The target is a CMP/dCMP-type deaminase domain-containing protein from an unclassified Parcubacteria group organism.

Target sequence: MNKNRTARDFVIDIASRSPCRIRVAAVLSDNHGIFSWGWNHPAPDGSGVHAEEHAISRANRRRLKGSRLTVFGARRKNEAPVTARPCKDFCLLLALKYGIAVIEYGTKSGTWIVEKLGYVRAR

Starting nanobody, numbered sequentially: QVQLVESGGGPVEAGGSLRLSCAASGRTSSIVLMAWFRQAPGKEREFLSVLKWSDGTTSIADSVKGRFTMSRDPAKITVYLQMNGLKPEDTAVYYCAALRPLPTGSPLEREYKVDWGQGTQVTVSS

Here is the predicted structure of the unmutated complex.
Amino acid sequence: MNKNRTARDFVIDIASRSPCRIRVAAVLSDNHGIFSWGWNHPAPDGSGVHAEEHAISRANRRRLKGSRLTVFGARRKNEAPVTARPCKDFCLLLALKYGIAVIEYGTKSGTWIVEKLGYVRAR
Amino acid sequence: QVQLVESGGGPVEAGGSLRLSCAASGRTSSIVLMAWFRQAPGKEREFLSVLKWSDGTTSIADSVKGRFTMSRDPAKITVYLQMNGLKPEDTAVYYCAALRPLPTGSPLEREYKVDWGQGTQVTVSS
Repeated sequence: MNKNRTARDFVIDIASRSPCRIRVAAVLSDNHGIFSWGWNHPAPDGSGVHAEEHAISRANRRRLKGSRLTVFGARRKNEAPVTARPCKDFCLLLALKYGIAVIEYGTKSGTWIVEKLGYVRAR
Repeated sequence: QVQLVESGGGPVEAGGSLRLSCAASGRTSSIVLMAWFRQAPGKEREFLSVLKWSDGTTSIADSVKGRFTMSRDPAKITVYLQMNGLKPEDTAVYYCAALRPLPTGSPLEREYKVDWGQGTQVTVSS
């Protein structure tokens, strides 16, 4: 059984679970593998839930520090990739809050942008 | 190359209030986020709040929601933590952090640095 499925492959697969016009999914991983995932959706009260928030809310909080957050988006209409640009401030805010070390997201051209946070002298 | 100086800590009685300040100096024009953390003896550093520099919006940890408020003075590159209804369990060293982008040579890779202050002690007596 091969278990070399990457967070990038997994996040693309799960984006189809989103009911939104722009489907967004997020995956959390570390050196031991993928440990949480989520997708954007409306909450029962009608408010929107970001894919990143959904993935974090389901995560083992002890694994978030030093983790990698992988985000992918596509249009529901034709499944065309979009630049899944998490609002720069939103994802950076979440990364700082939870100690996430790396954020990466897919682009409409099929490339990935990687954002690394350096928590130097973090004592 | 950002220096952060926290101030405003000290002893306070339970139920009291303190206002912490964190002044940033150096290469401050690129700061995108500023945040407050605390660390009690023997515990891991705990996130308290973060402020987005561009518009001043904040997010605050559930554990202190309703008691602590973060704000800024954009003219001084300074953030504040207003702490009300203080409890003995709030006793900790309080740290300020700033996040800024680093120059890169690649449009596909972006790096950010988190700078920390030295901390200010808050001690809440019962």

All structures and binding changes here are computed predictions, not measurements.

Problem: What do Val50Asn in the nanobody's CDR2 and Pro107Asn in its CDR3 do?

Solution: They are predicted to diminish binding greatly, so the starting design remains the reference. Val50 rested on target Leu93, while Pro107 only grazed target Ile113. The mutant cannot be placed reliably, but polar asparagine may suit that leucine poorly.

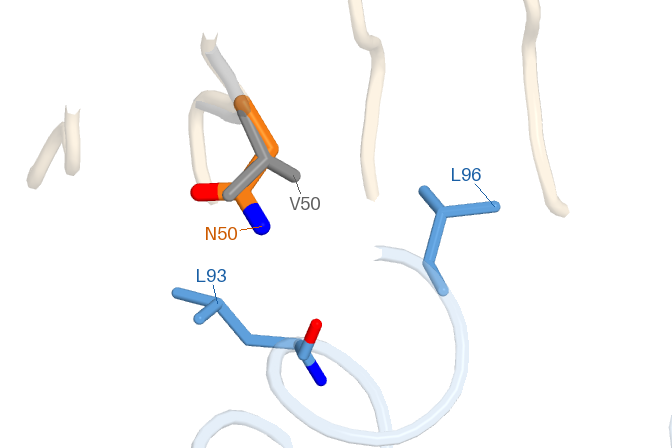
Val50Asn is overlaid on the earlier pose, old side chain gray and new orange, with target Leu93 and Leu96 in blue. Here and below, any dashes link polar atoms that lie close in one sampled model; the description keeps to bonds found in a majority of the models.

Problem: How do Leu33Tyr in CDR1 and Arg110Lys in CDR3 fare?

Solution: The pair is predicted to be harmful and is dropped. Position 33 leaves the target's helical Leu92, Leu93 and Leu96 for its Phe90. Lys110 keeps the charge and backbone bonds, but loses arginine's salt bridge to target Glu115 and hydrogen bond to target Tyr105. Either edit could be responsible.

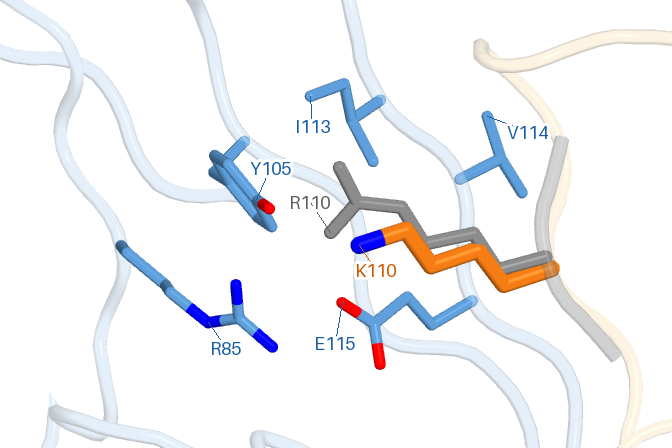
Arg110Lys appears with target Tyr105, Ile113 and Glu115.

Problem: What follows from Thr58Ile in CDR2 with Leu108Tyr and Lys113Ser in CDR3?

Solution: This mutant is predicted to boost binding and becomes the reference. The contacts do not explain why: position 58 has no stable partner, 108 keeps its backbone bond to target Val114, and 113 still skims target Gly118. Binder Lys52 even loses its salt bridge to target Asp89.

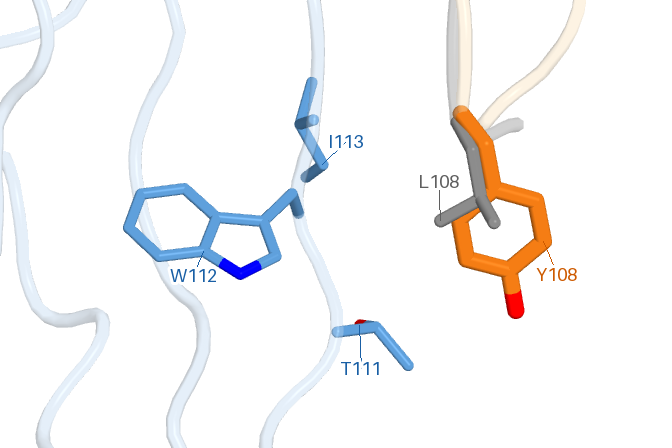
Leu108Tyr is shown beside target Thr111, Trp112 and Ile113.

Problem: What about Ser54Asp in CDR2 with Tyr108Phe?

Solution: Predicted binding is about unchanged, and the reference stays. Asp54 brings a like charge near target Asp89, which serine only brushed. Phe108 retains the backbone bond, and binder Val114 gains one to target Val120, perhaps offsetting any repulsion.

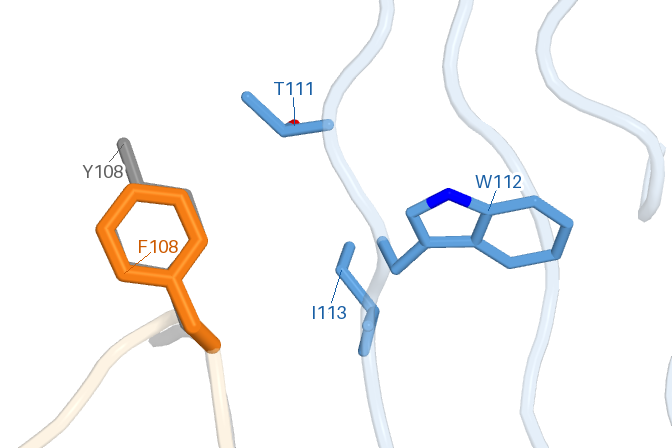
Tyr108Phe is drawn with target Thr111, Trp112 and Ile113.

Problem: How does binding respond to Glu109Val and Glu111Tyr in CDR3?

Solution: The edits are predicted to be helpful and carry forward. Both glutamates hardly touched the target, whereas both replacements pack against its Lys116, probably using the lysine's hydrocarbon stem. Binder Val114 also adds a backbone bond to target Val120.

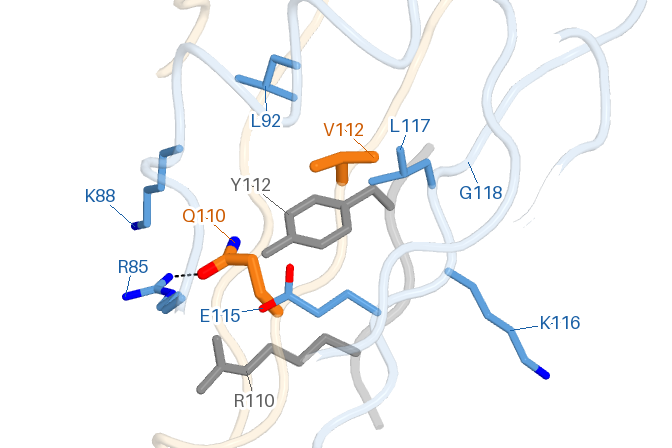
Glu109Val and Glu111Tyr appear with target Val114 and Lys116.

Problem: What happens with Pro107Ser and Val114Thr in CDR3?

Solution: A large loss of binding is predicted, so neither is kept. Position 107 still grazes target Ile113. Thr114 loses valine's packing on target Leu96 and Tyr119 and its backbone bonds to target Gly118 and Val120. Threonine resembles valine in shape, suggesting that its hydroxyl is unwelcome here.

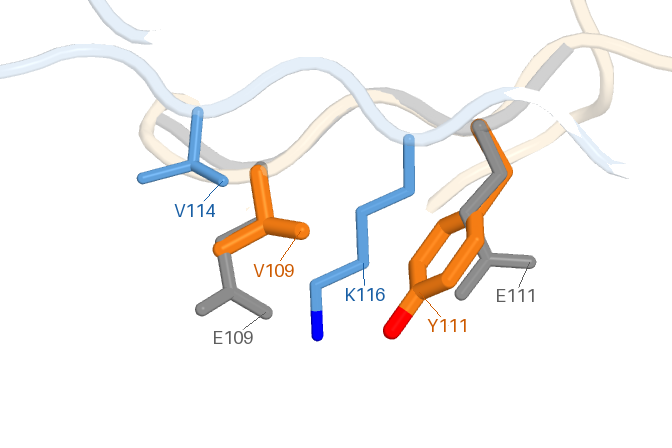

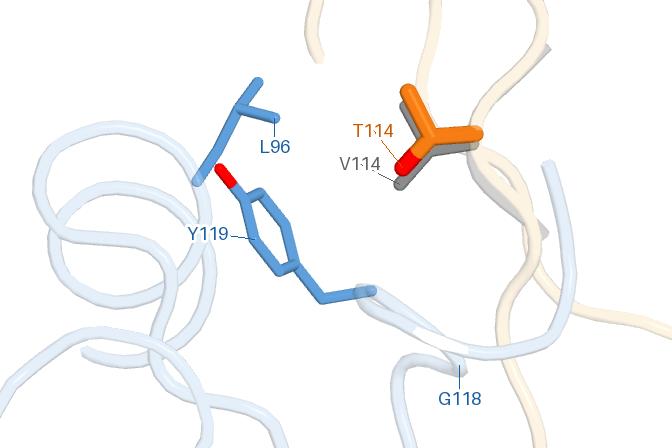

Val114Thr is shown with target Leu96, Gly118 and Tyr119.

Problem: How does Tyr108Phe fare alongside Val114Gly?

Solution: The mutant is predicted to be very harmful to binding and is discarded. No reliable pose emerges. Tyr108 leaned on target Thr111, but phenylalanine was tolerated earlier, so suspicion falls on glycine, which has no side chain to offer target Leu96 and Tyr119.

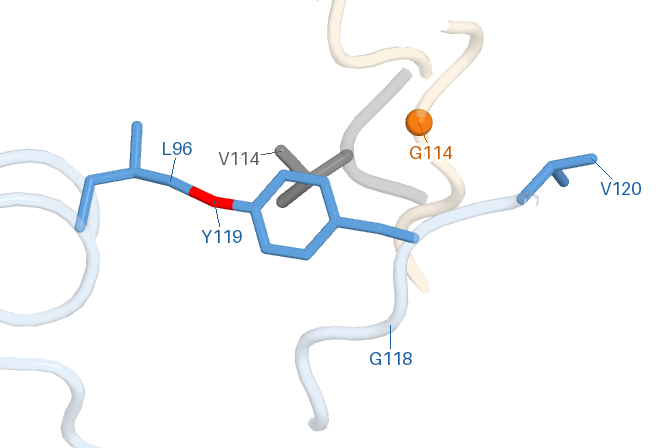
Val114Gly appears with target Leu96, Tyr119 and Val120.

Problem: What do Pro101Arg and Tyr108Leu, both in CDR3, do?

Solution: Together they are predicted to boost binding, giving a new reference. The contacts offer no clear reason. Arg101 approaches the like-charged target Lys88, where proline had no steady partner, and Leu108 keeps its backbone bond but gives up packing on target Thr111.

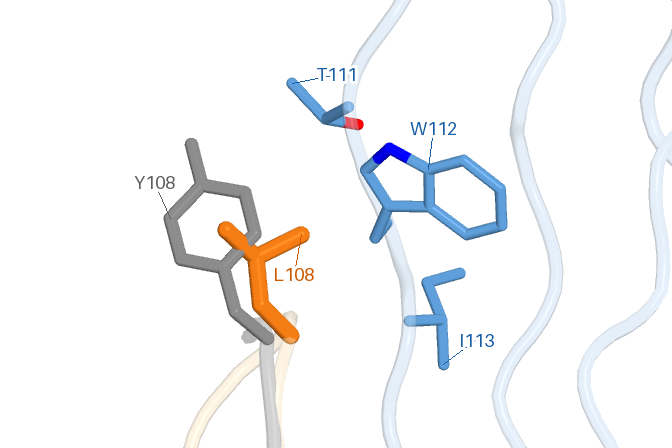
Tyr108Leu is drawn beside target Thr111, Trp112 and Ile113.

Problem: What comes of Leu99Phe, Val109Ile and Arg110Thr in CDR3?

Solution: They are predicted to diminish binding sharply, and the reference stands. Phe99 trades target Leu117 for target Leu92, Ile109 stays peripheral, and Thr110 loses arginine's bonds to target Tyr105 and Glu115. The pose also shifts, taking binder Leu33 and Val114 off target Leu96, so blame cannot be apportioned.

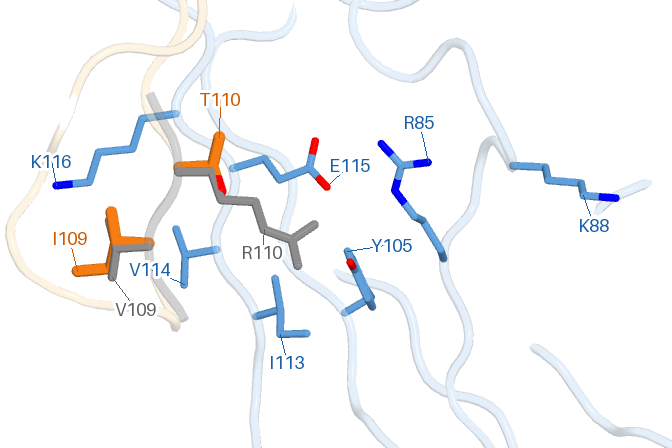
Arg110Thr and Val109Ile appear with target Tyr105, Glu115 and Lys116.

Problem: How do Arg101Pro and Tyr111Ile compare with the reference?

Solution: They are predicted to be very harmful and are dropped. Pro101 lacks any steady contact, Ile111 scarcely reaches target Lys116, and binder Tyr112 loses its hydrogen bond to target Glu115. Tyr111's lost packing on that lysine may matter, though removing Arg101 could too.

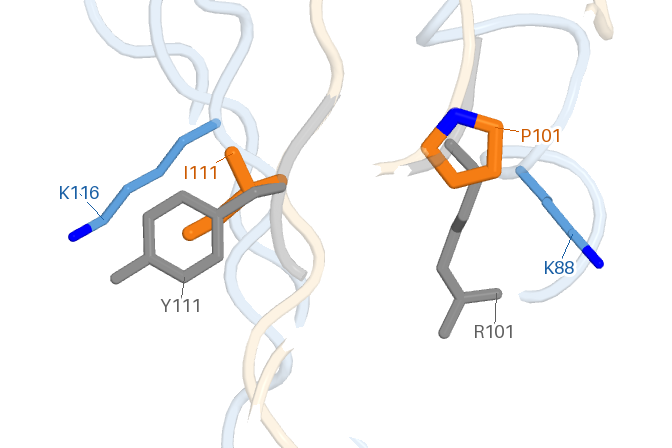
Tyr111Ile and Arg101Pro are shown with target Lys88 and Lys116.

Problem: What is the effect of Val32Leu in CDR1 with Val50Phe and Leu108Trp?

Solution: Binding is predicted to diminish, leaving the reference in place. Position 32 loses a faint touch on target Leu92, while Phe50 still meets target Leu93 and Trp108 keeps the backbone bond. Binder Leu99 comes off target Leu117, so the added bulk may disturb the fit.

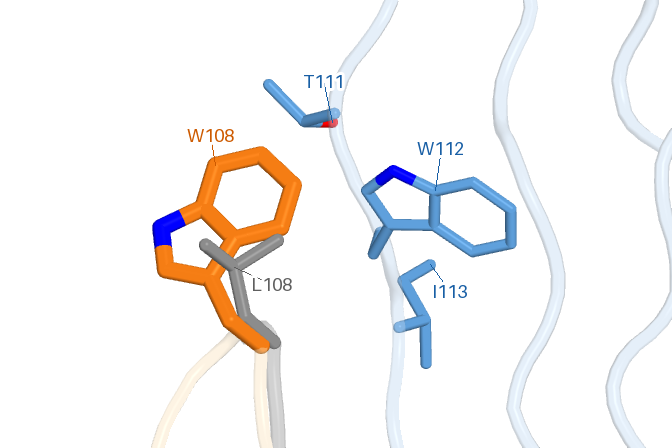
Leu108Trp appears beside target Thr111, Trp112 and Ile113.

Problem: What if Val109Gln accompanies Arg110Asp?

Solution: Severe harm to binding is predicted, and both are set aside. Position 109 remains marginal. Asp110 gains a salt bridge to target Lys88, but loses the bond to target Tyr105 and faces target Glu115 with a like charge, probably turning attraction into repulsion.

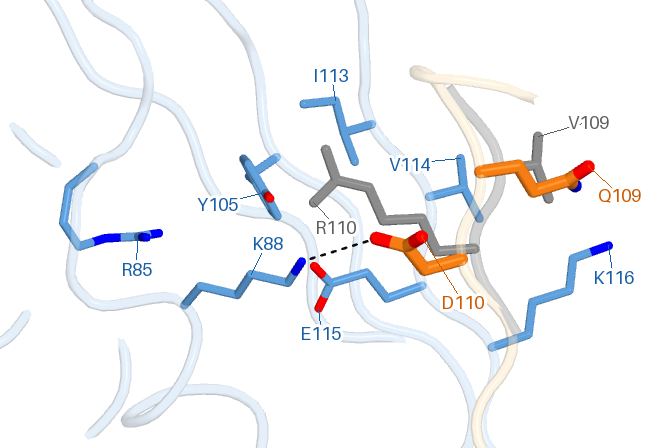
Arg110Asp and Val109Gln are drawn with target Lys88, Tyr105 and Glu115.

Problem: How do Lys52Ser in CDR2 and Leu99Asn fare?

Solution: They are predicted to diminish binding greatly and are not kept. In the reference, Lys52 again pairs with target Asp89, and Leu99 lies against target Leu96 and Leu117. The mutant has no trustworthy pose, but plausibly sacrifices both the charge pair and the hydrophobic packing.

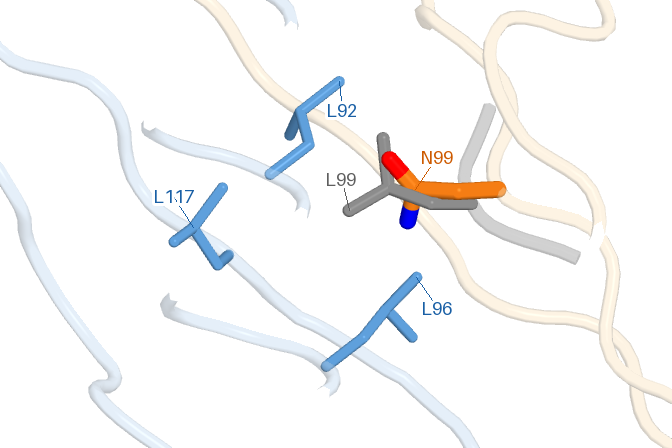
Leu99Asn is shown with target Leu92, Leu96 and Leu117.

Problem: What results from Ser113Phe and Val114Leu?

Solution: The pair is predicted to be harmful, so the reference holds. Phe113 packs on target Gly118 and Val120, which serine only brushed. Leu114 preserves valine's packing but loses the backbone bond to target Val120, and binder Lys52 loses its salt bridge. Those losses may outweigh the added contact.

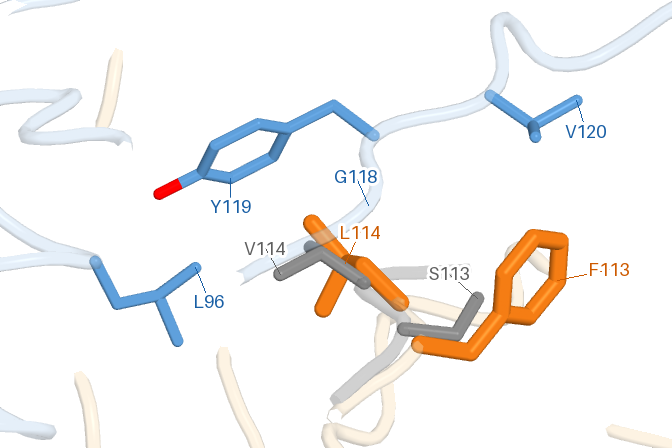
Val114Leu and Ser113Phe appear with target Leu96, Gly118, Tyr119 and Val120.

The best design carries Thr58Ile, Pro101Arg, Glu109Val, Glu111Tyr and Lys113Ser, and is predicted to bind far better than the start.

Final sequence: QVQLVESGGGPVEAGGSLRLSCAASGRTSSIVLMAWFRQAPGKEREFLSVLKWSDGTISIADSVKGRFTMSRDPAKITVYLQMNGLKPEDTAVYYCAALRRLPTGSPLVRYYSVDWGQGTQVTVSS

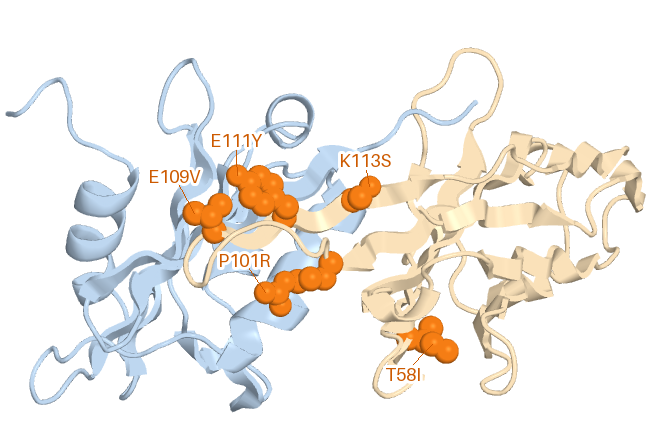
The final complex shows the target in pale blue and the binder in pale orange, with side chains changed from the start as orange spheres.

The predictions favor a CDR3 whose positions 108, 110, 112 and 114 pair with the target's backbone from its Val114 to Val120. They favor arginine at binder position 110, reaching target Tyr105 and Glu115, and valine at 114, against target Leu96 and Tyr119. Binder Tyr112 bridges the target's helix and strand, while Tyr111 covers target Lys116.

On the helix, the favored design meets the target's leucines with hydrophobic Leu33, Val50, Leu99 and framework Phe37, and pairs binder Lys52 with target Asp89. Position 108 seems more permissive, accepting leucine, tyrosine or phenylalanine.

Because every mutant combines edits, single-position rules remain inferences. Still, the predictions argue against replacing binder Arg110 or Val114, putting polar side chains at 50 or 99, or enlarging several interface residues at once.